Minibinder swaps against a HicB-like antitoxin

The target is a HicB-like antitoxin domain-containing protein from Acidobacteriota, and the sequence used may represent a single domain of it.

Target sequence: MAQQYLVVYEKSVNGWGAYVPDLPGLGVVGDTLEEVQRLIRDGIELHLESLKEHGDPIPKPAAKSDYVDVDASLLA

Starting 90-residue minibinder: SLLKEIKEKAEKVSELSKKLMKDLVKKGISVENFTLIFAKGAGDLEFLEILLKENAESIKEIGDDSELSKEYMREVEELIKMIEEYIRSQ

Structure prediction before any mutation:
Amino acid sequence: MAQQYLVVYEKSVNGWGAYVPDLPGLGVVGDTLEEVQRLIRDGIELHLESLKEHGDPIPKPAAKSDYVDVDASLLA
Amino acid sequence: SLLKEIKEKAEKVSELSKKLMKDLVKKGISVENFTLIFAKGAGDLEFLEILLKENAESIKEIGDDSELSKEYMREVEELIKMIEEYIRSQ
């Protein structure tokens, strides 16, 4: 049975960041979205492996995302 | 350039972060509160600074006195200063 963690990507002037709301002890930065996407997958794996190896609690995936329509006039 | 230096140090901090996490686990020290940092280039500098400051607090709380922890803390503190200088100059 597959489990999924929500990943949030944020663009900035100098590149990208990524984090996982359910795994607050992990952060990723990089110059391109594609690199950050690769790094966050590697980061999630290492983070979870390390928690498991020590016997620390593994946070369950609980975060959800959604899209909310807004009137474009509110953005002008 | 300062941005190029930041990118190089961020990648070094990323590698040290992974090594330190593995070392703490090997020693039987909890990593639940350790912030793991992966970096390729500099990326989102404001986010990176937040991660670095959280990580520095975590390392102080853990209190590991190894040479690896000391090296990591020095690199983290230097990188924070470089980021703050860069942001100030923008």
């Amino acid at each position: 049975m597959a489990q999924q963690y929500l990943v949030v990507y944020e663009k900035s002037v100098n590149g990208w960041g990524a984090y996982v709301p359910d795994l607050p002890g992990l952060g990723v930065v990089g110059d391109t979205l594609e690199e950050v996407q690769r790094l966050i997958r590697d980061g999630i794996e290492l983070h979870l492996e390390s928690l498991k190896e020590h016997g620390d609690p593994i946070p369950k995936p609980a975060a959800k995302s959604d899209y909310v329509d807004v009137d474009a006039s509110l953005l002008a | 350039s300062l941005l190029k230096e930041i990118k190089e140090k961020a990648e070094k901090v990323s590698e040290l972060s992974k090594k330190l996490m593995k070392d703490l686990v090997k020693k039987g020290i909890s990593v639940e509160n350790f912030t793991l940092i992966f970096a390729k280039g500099a990326g989102d500098l404001e986010f990176l600074e937040i991660l670095l400051k959280e990580n520095a607090e975590s390392i102080k709380e853990i209190g590991d006195d190894s040479e690896l922890s000391k090296e990591y803390m020095r690199e983290v503190e230097e990188l924070i200063k470089m980021i703050e200088e860069y942001i100030r100059s923008q």

The site comprises an exposed strand edge around target Gly27 to Val29, a helix running from Glu35 to His54, and nearby loops. The binder lays its own strand, containing Leu36, Phe38 and Lys40, along that edge. Its first helix and the following loop meet the target helix, while its second helix covers the sheet near target Ala18 and Tyr19.

Every structure and outcome here reflects how a prediction model sees the interface, and none comes from an experiment. Each trial alters the parent, meaning the best design so far, and all swaps are in the binder.

Trial 1. The swap p.Phe47Leu, in the second helix, is predicted to be neutral. The phenylalanine rests on target Ala18, Tyr19 and Gly27, whereas leucine reaches Gly17 and Ala18. Binder Ala42 also loses a backbone hydrogen bond to target Asp31. A smaller hydrophobic group appears to cover this part of the sheet adequately, but the parent keeps Phe47.

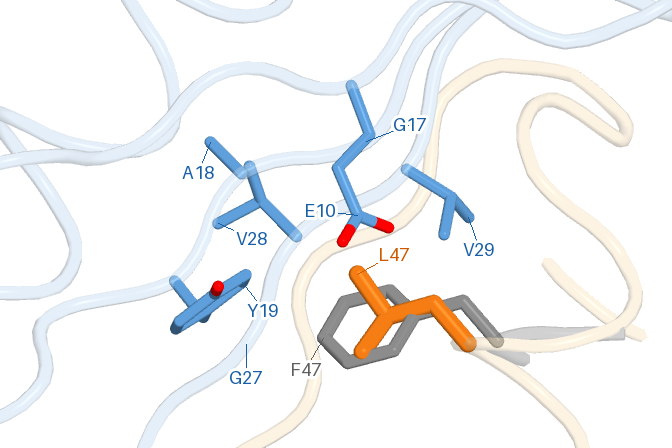
The p.Phe47Leu swap near target Gly17, Ala18, Tyr19 and Gly27, with the old side chain gray, the new one orange and target residues blue. Each close-up shows one of several predicted models, with close polar atoms joined by dashes; the discussion ignores those that don't recur across predictions.

Trial 2. With p.Met21Leu and p.Glu77Lys together, the design comes out ahead in the prediction. In the first helix, Met21 lies against target His47 and Ser50, and its replacement lies against Leu46 and Ser50. Position 77, in the third helix, has no persistent target contact with either charge. A less flexible side chain meeting a target leucine is a plausible source of the gain, although the two swaps are not tested apart. Both enter the parent.

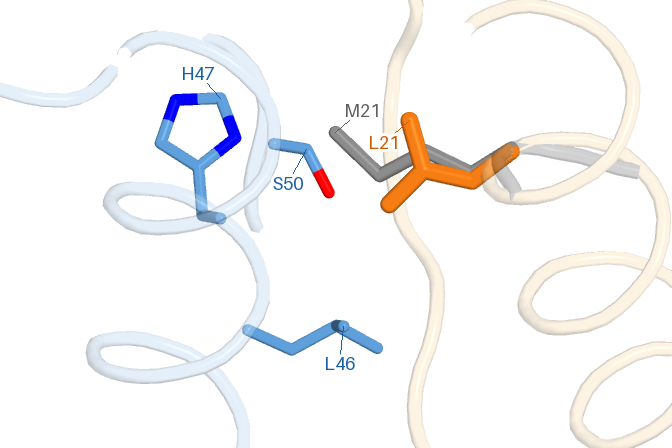
The p.Met21Leu swap beside target Leu46, His47 and Ser50.

Trial 3. On the binder strand, p.Phe38Ile is predicted to improve binding. Both residues make backbone hydrogen bonds with target Gly27 and Val29. Isoleucine retains the side-chain contacts with target Val28 and Leu39 and gives up those with Asp42, Gly43 and Leu46. Beta-branched residues suit strands, and this one may fit more comfortably than the ring despite touching less of the target. Ile38 is carried forward.

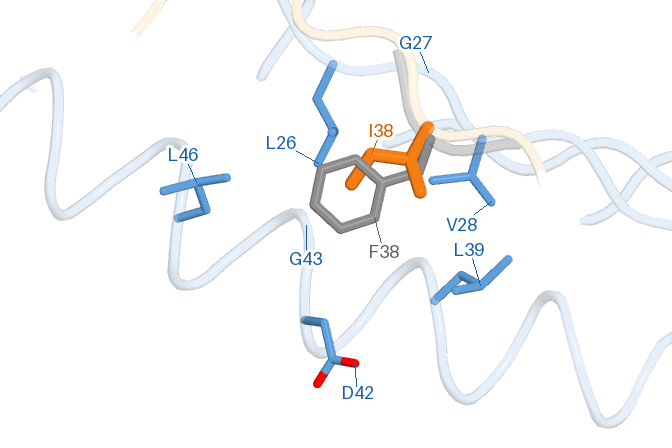
The p.Phe38Ile swap among target Val28, Leu39, Asp42, Gly43 and Leu46.

Trial 4. Combining p.Asp44Glu and p.Leu45Gly gives a far poorer predicted binder. Loop position 44 stays near target Glu10 and Ser12 but loses its backbone hydrogen bond with Trp16. At the start of the second helix, glycine removes the contact Leu45 makes with target Asn14. Binder Phe47 shifts from target Gly27 to Val29, and binder Tyr86 gains a hydrogen bond to Asn14. Glycine may loosen the helix and its approach loop, but this trial cannot divide the loss between the swaps. Both are dropped.

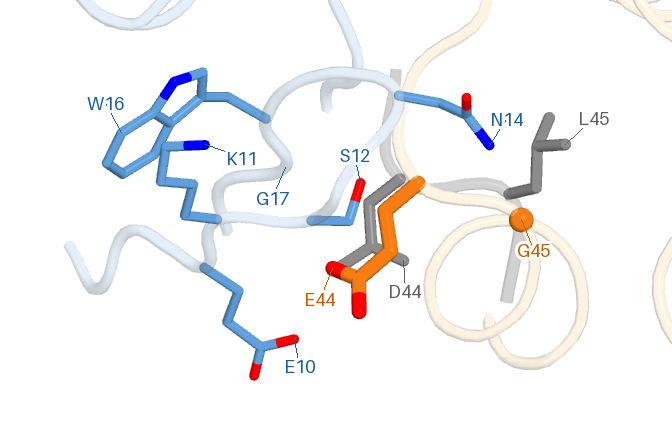
The p.Asp44Glu and p.Leu45Gly swaps near target Glu10, Ser12, Asn14 and Trp16.

Trial 5. The p.Thr35Ile variant is a better predicted binder than the parent. This loop position, just before the binder strand, sits against target Gly25 with either residue, so the contacts alone do not explain the gain. Isoleucine keeps the branching of threonine without the hydroxyl, which may suit close packing against a glycine. The parent takes Ile35.

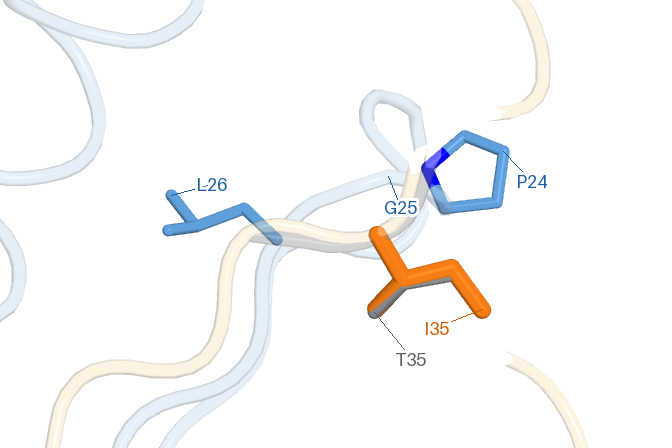
The p.Thr35Ile swap next to target Pro24, Gly25 and Leu26.

Trial 6. Reversing a charge in the first helix with p.Glu15Lys leaves predicted binding about the same. Neither side chain holds a contact with the target, which probably explains the indifference. Glu15 stays.

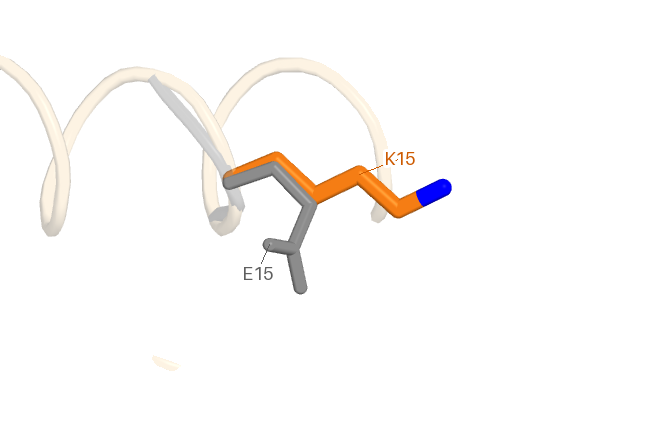
The p.Glu15Lys swap, with no target residue near enough to draw.

Trial 7. The pair p.Lys19Glu and p.Asp65Asn comes out level with the parent in the prediction. Position 19 is in the first helix and position 65 is in a loop, and neither engages the target consistently before or after. Neither swap is kept.

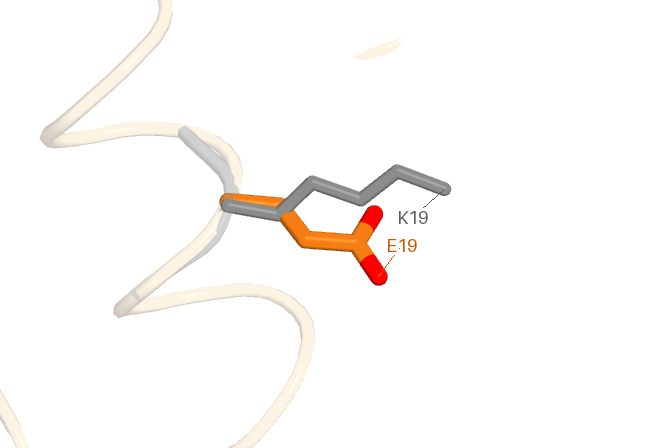
The p.Lys19Glu swap, with no target residue within drawing range.

Trial 8. In the second helix, p.Ser58Val is predicted to be neutral. The position makes no lasting target contact as serine or valine. Elsewhere, binder Lys18 replaces Leu21 against target Leu46, binder Val31 loses target Leu51, and binder Tyr86 gains a hydrogen bond to target Asn14. These shifts bring no net benefit, and the parent stands.

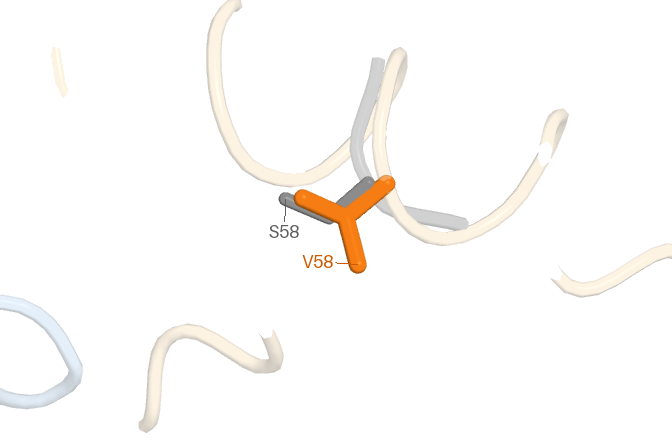
The p.Ser58Val swap, with no target residue close enough to show.

Trial 9. The swap p.Ala42Tyr is predicted to impair binding. Ala42, in the loop after the binder strand, only grazes target Val29 and Asp31. Tyrosine adds just a faint contact with Asn14, while the salt bridge between binder Lys7 and target Asp31 disappears. The large ring may disturb the loop without finding a surface to settle on. Alanine is retained.

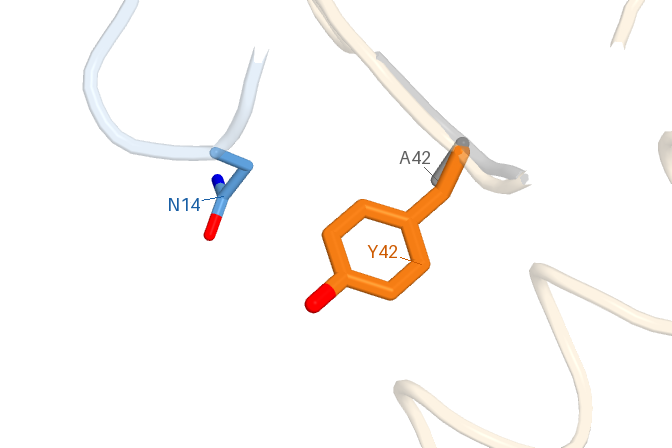
The p.Ala42Tyr swap near target Asn14.

Trial 10. Near the start of the first helix, p.Leu3Met makes no appreciable difference to predicted binding. Both hydrophobic side chains only brush target Asn14, suggesting a peripheral position. Leu3 remains.

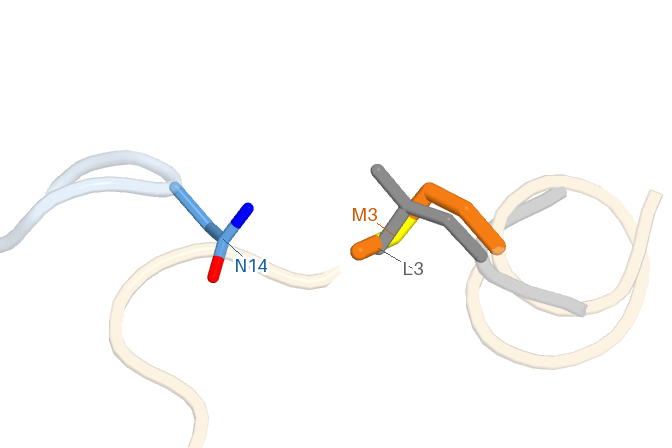
The p.Leu3Met swap with target Asn14.

Trial 11. The p.Glu32Phe variant ties with the parent in the prediction. Glu32, in the loop after the first helix, places a negative charge close to target Asp56. Phenylalanine removes it while preserving the backbone hydrogen bond to Asp56 and the packing against Asp56 and Pro57. The apparent repulsion may therefore cost little, and the swap is not adopted.

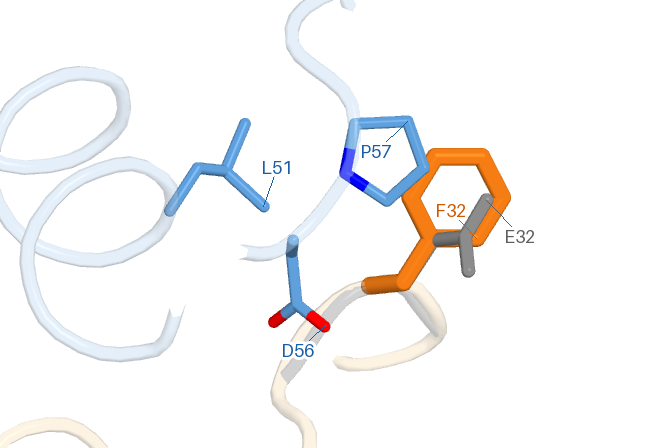
The p.Glu32Phe swap beside target Leu51, Asp56 and Pro57.

Trial 12. Made alone, p.Asp44Glu comes out behind in the prediction. This time the backbone hydrogen bond with target Trp16 survives, as do the contact with Ser12 and the proximity to Glu10, and binder Phe47 gains target Val29. The contacts offer no clear cause, though the shorter aspartate may better support the turn into the second helix. The loss is smaller than in trial 4, suggesting that Gly45 adds to the damage there, although the parents differ. Asp44 stays.

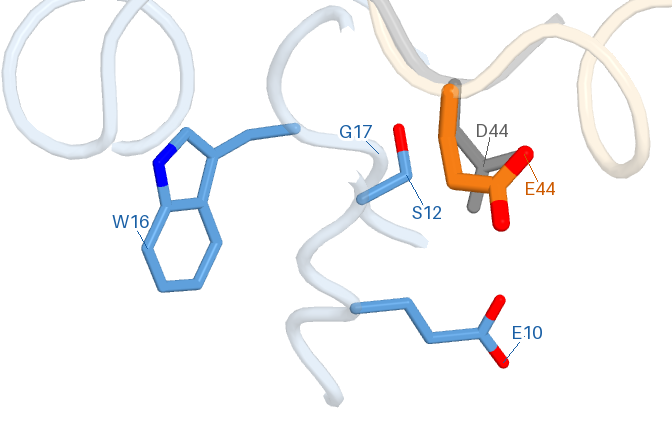
The p.Asp44Glu swap near target Glu10, Ser12 and Trp16.

Trial 13. The first-helix swap p.Lys18Leu is predicted to be neutral. Like lysine, leucine only skims target Leu46, and binder Leu21 and Leu36 both lose their contacts with that residue. The added hydrophobic group seems too far out to form a useful cluster, and the parent keeps Lys18.

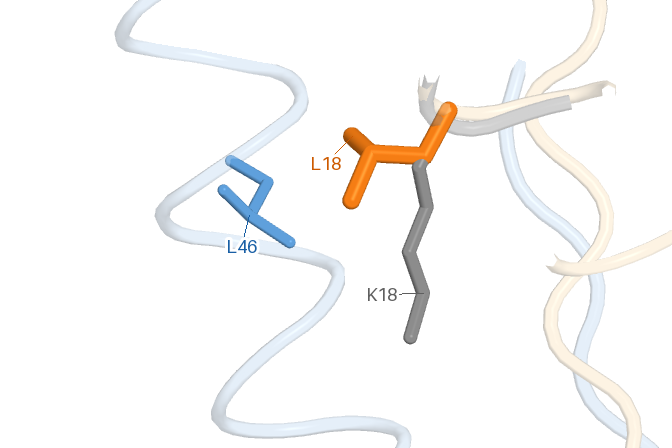
The p.Lys18Leu swap beside target Leu46.

Trial 14. With p.Tyr86His in the third helix, predicted binding is essentially unchanged. Either ring makes only glancing contact with target Asn14, so little seems to depend on the choice. Tyr86 is retained.

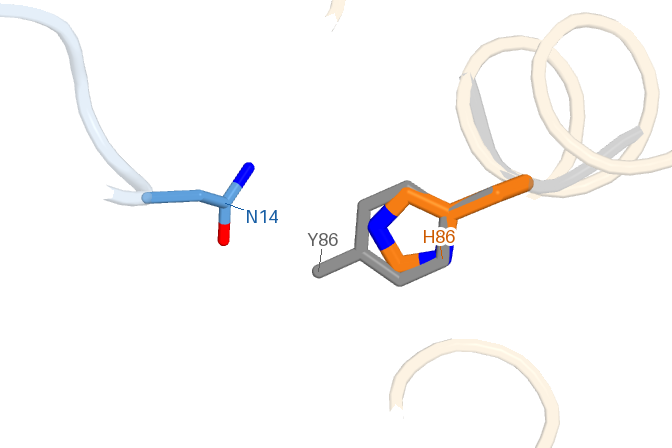
The p.Tyr86His swap near target Asn14.

Trial 15. The swap p.Ser30Ala is predicted to be deleterious. This loop serine hydrogen-bonds to target His54 through its backbone and also to Asp56. Alanine, lacking the hydroxyl, keeps only the His54 bond. Binder Ile29 gains a backbone bond to His54, but binder Leu21, Val31 and Glu32 lose contact with target Leu46, Leu51 and Pro57, respectively. The hydroxyl probably helps seat the whole loop, and Ser30 stays.

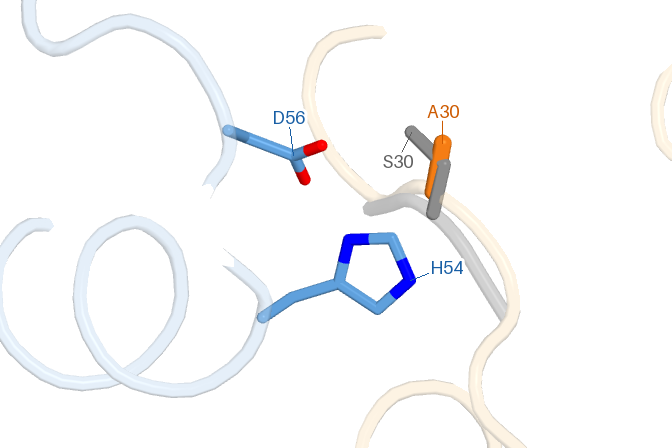
The p.Ser30Ala swap next to target His54 and Asp56.

Trial 16. Together, p.Lys18Ser and p.Phe47His make a poorer predicted binder. Position 18 remains marginal against target Leu46, while histidine at 47 keeps target Tyr19 but loses Ala18 and Gly27. Since leucine is tolerated at 47, a polar ring on this nonpolar patch is a likely cause. Serine could also weaken the first helix, and neither swap is isolated. Both are discarded.

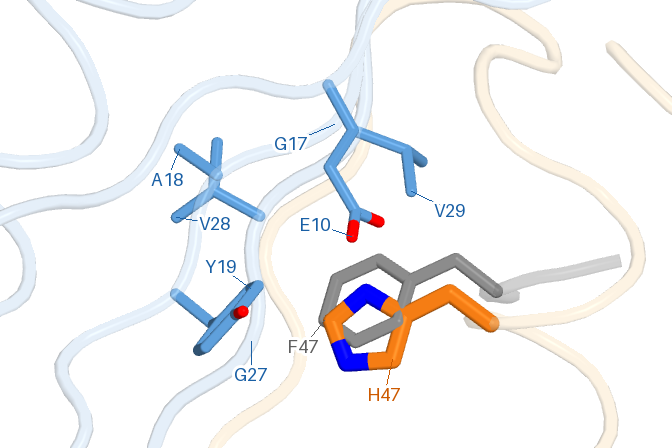
The p.Phe47His swap near target Ala18, Tyr19 and Gly27.

Trial 17. In the first helix, p.Lys7Asn neither improves nor impairs predicted binding. Asparagine gives up the salt bridge with target Asp31, and binder Phe47 picks up target Val29. The bridge appears dispensable, so its loss alone is unlikely to explain trial 9. The parent keeps Lys7.

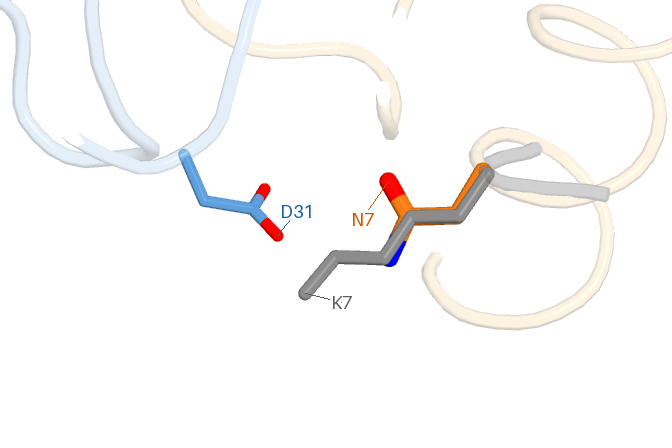
The p.Lys7Asn swap with target Asp31.

Trial 18. The swap p.Glu32Ala is predicted to be neutral. Alanine sheds the charge and the contact with target Pro57 but still touches Asp56 and bonds to it through the backbone. With glutamate, phenylalanine and alanine all comparable, this position seems to contribute mainly through its main chain. Glu32 remains.

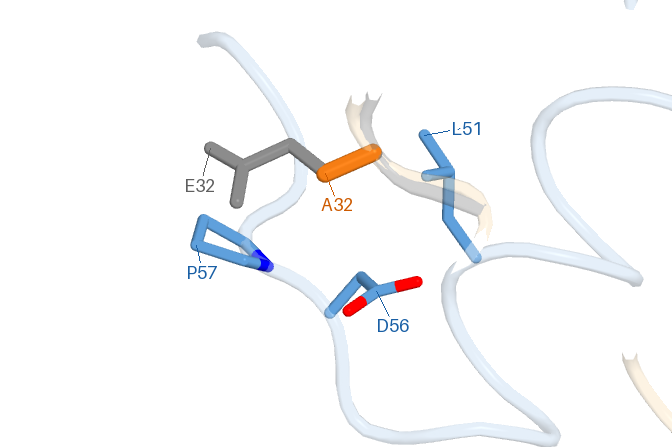
The p.Glu32Ala swap near target Leu51, Asp56 and Pro57.

The best design overall is the parent established in trial 5, carrying p.Met21Leu, p.Thr35Ile, p.Phe38Ile and p.Glu77Lys. It comes out far ahead of the starting design in the prediction, and its interface is modelled with confidence.

Final sequence: SLLKEIKEKAEKVSELSKKLLKDLVKKGISVENFILIIAKGAGDLEFLEILLKENAESIKEIGDDSELSKEYMREVKELIKMIEEYIRSQ

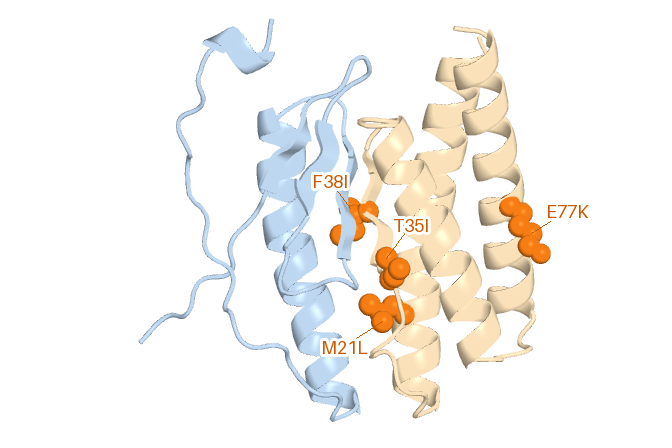
The whole final complex, with the target pale blue, the binder pale orange and the side chains that differ from the start shown as orange spheres.

The predictions favor a binder that pairs a strand with the target edge from Gly25 to Asp31, using the backbones of binder Leu36, Ile38 and Lys40. Aliphatic side chains suit this region: isoleucine at binder 35 over target Gly25, and isoleucine rather than phenylalanine at 38 against target Val28 and Leu39. Binder Leu21, adopted together with Lys77, joins Val25 and Val31 along the target helix. On the sheet, binder 47 accepts phenylalanine or leucine, alongside the untested Leu48 and Leu51.

In the loops, the predictions favor serine at binder 30 to bond with target Asp56, and aspartate at 44, whose backbone pairs with target Trp16. They argue against removing the Ser30 hydroxyl, placing a bulky tyrosine at 42 or lengthening Asp44 to glutamate. Glycine at 45 and histidine at 47 are also suspect, although each is seen only in a paired swap. The substitutions tried at binder 7 and 32, and the neutral swaps around the periphery, offer no predicted gain.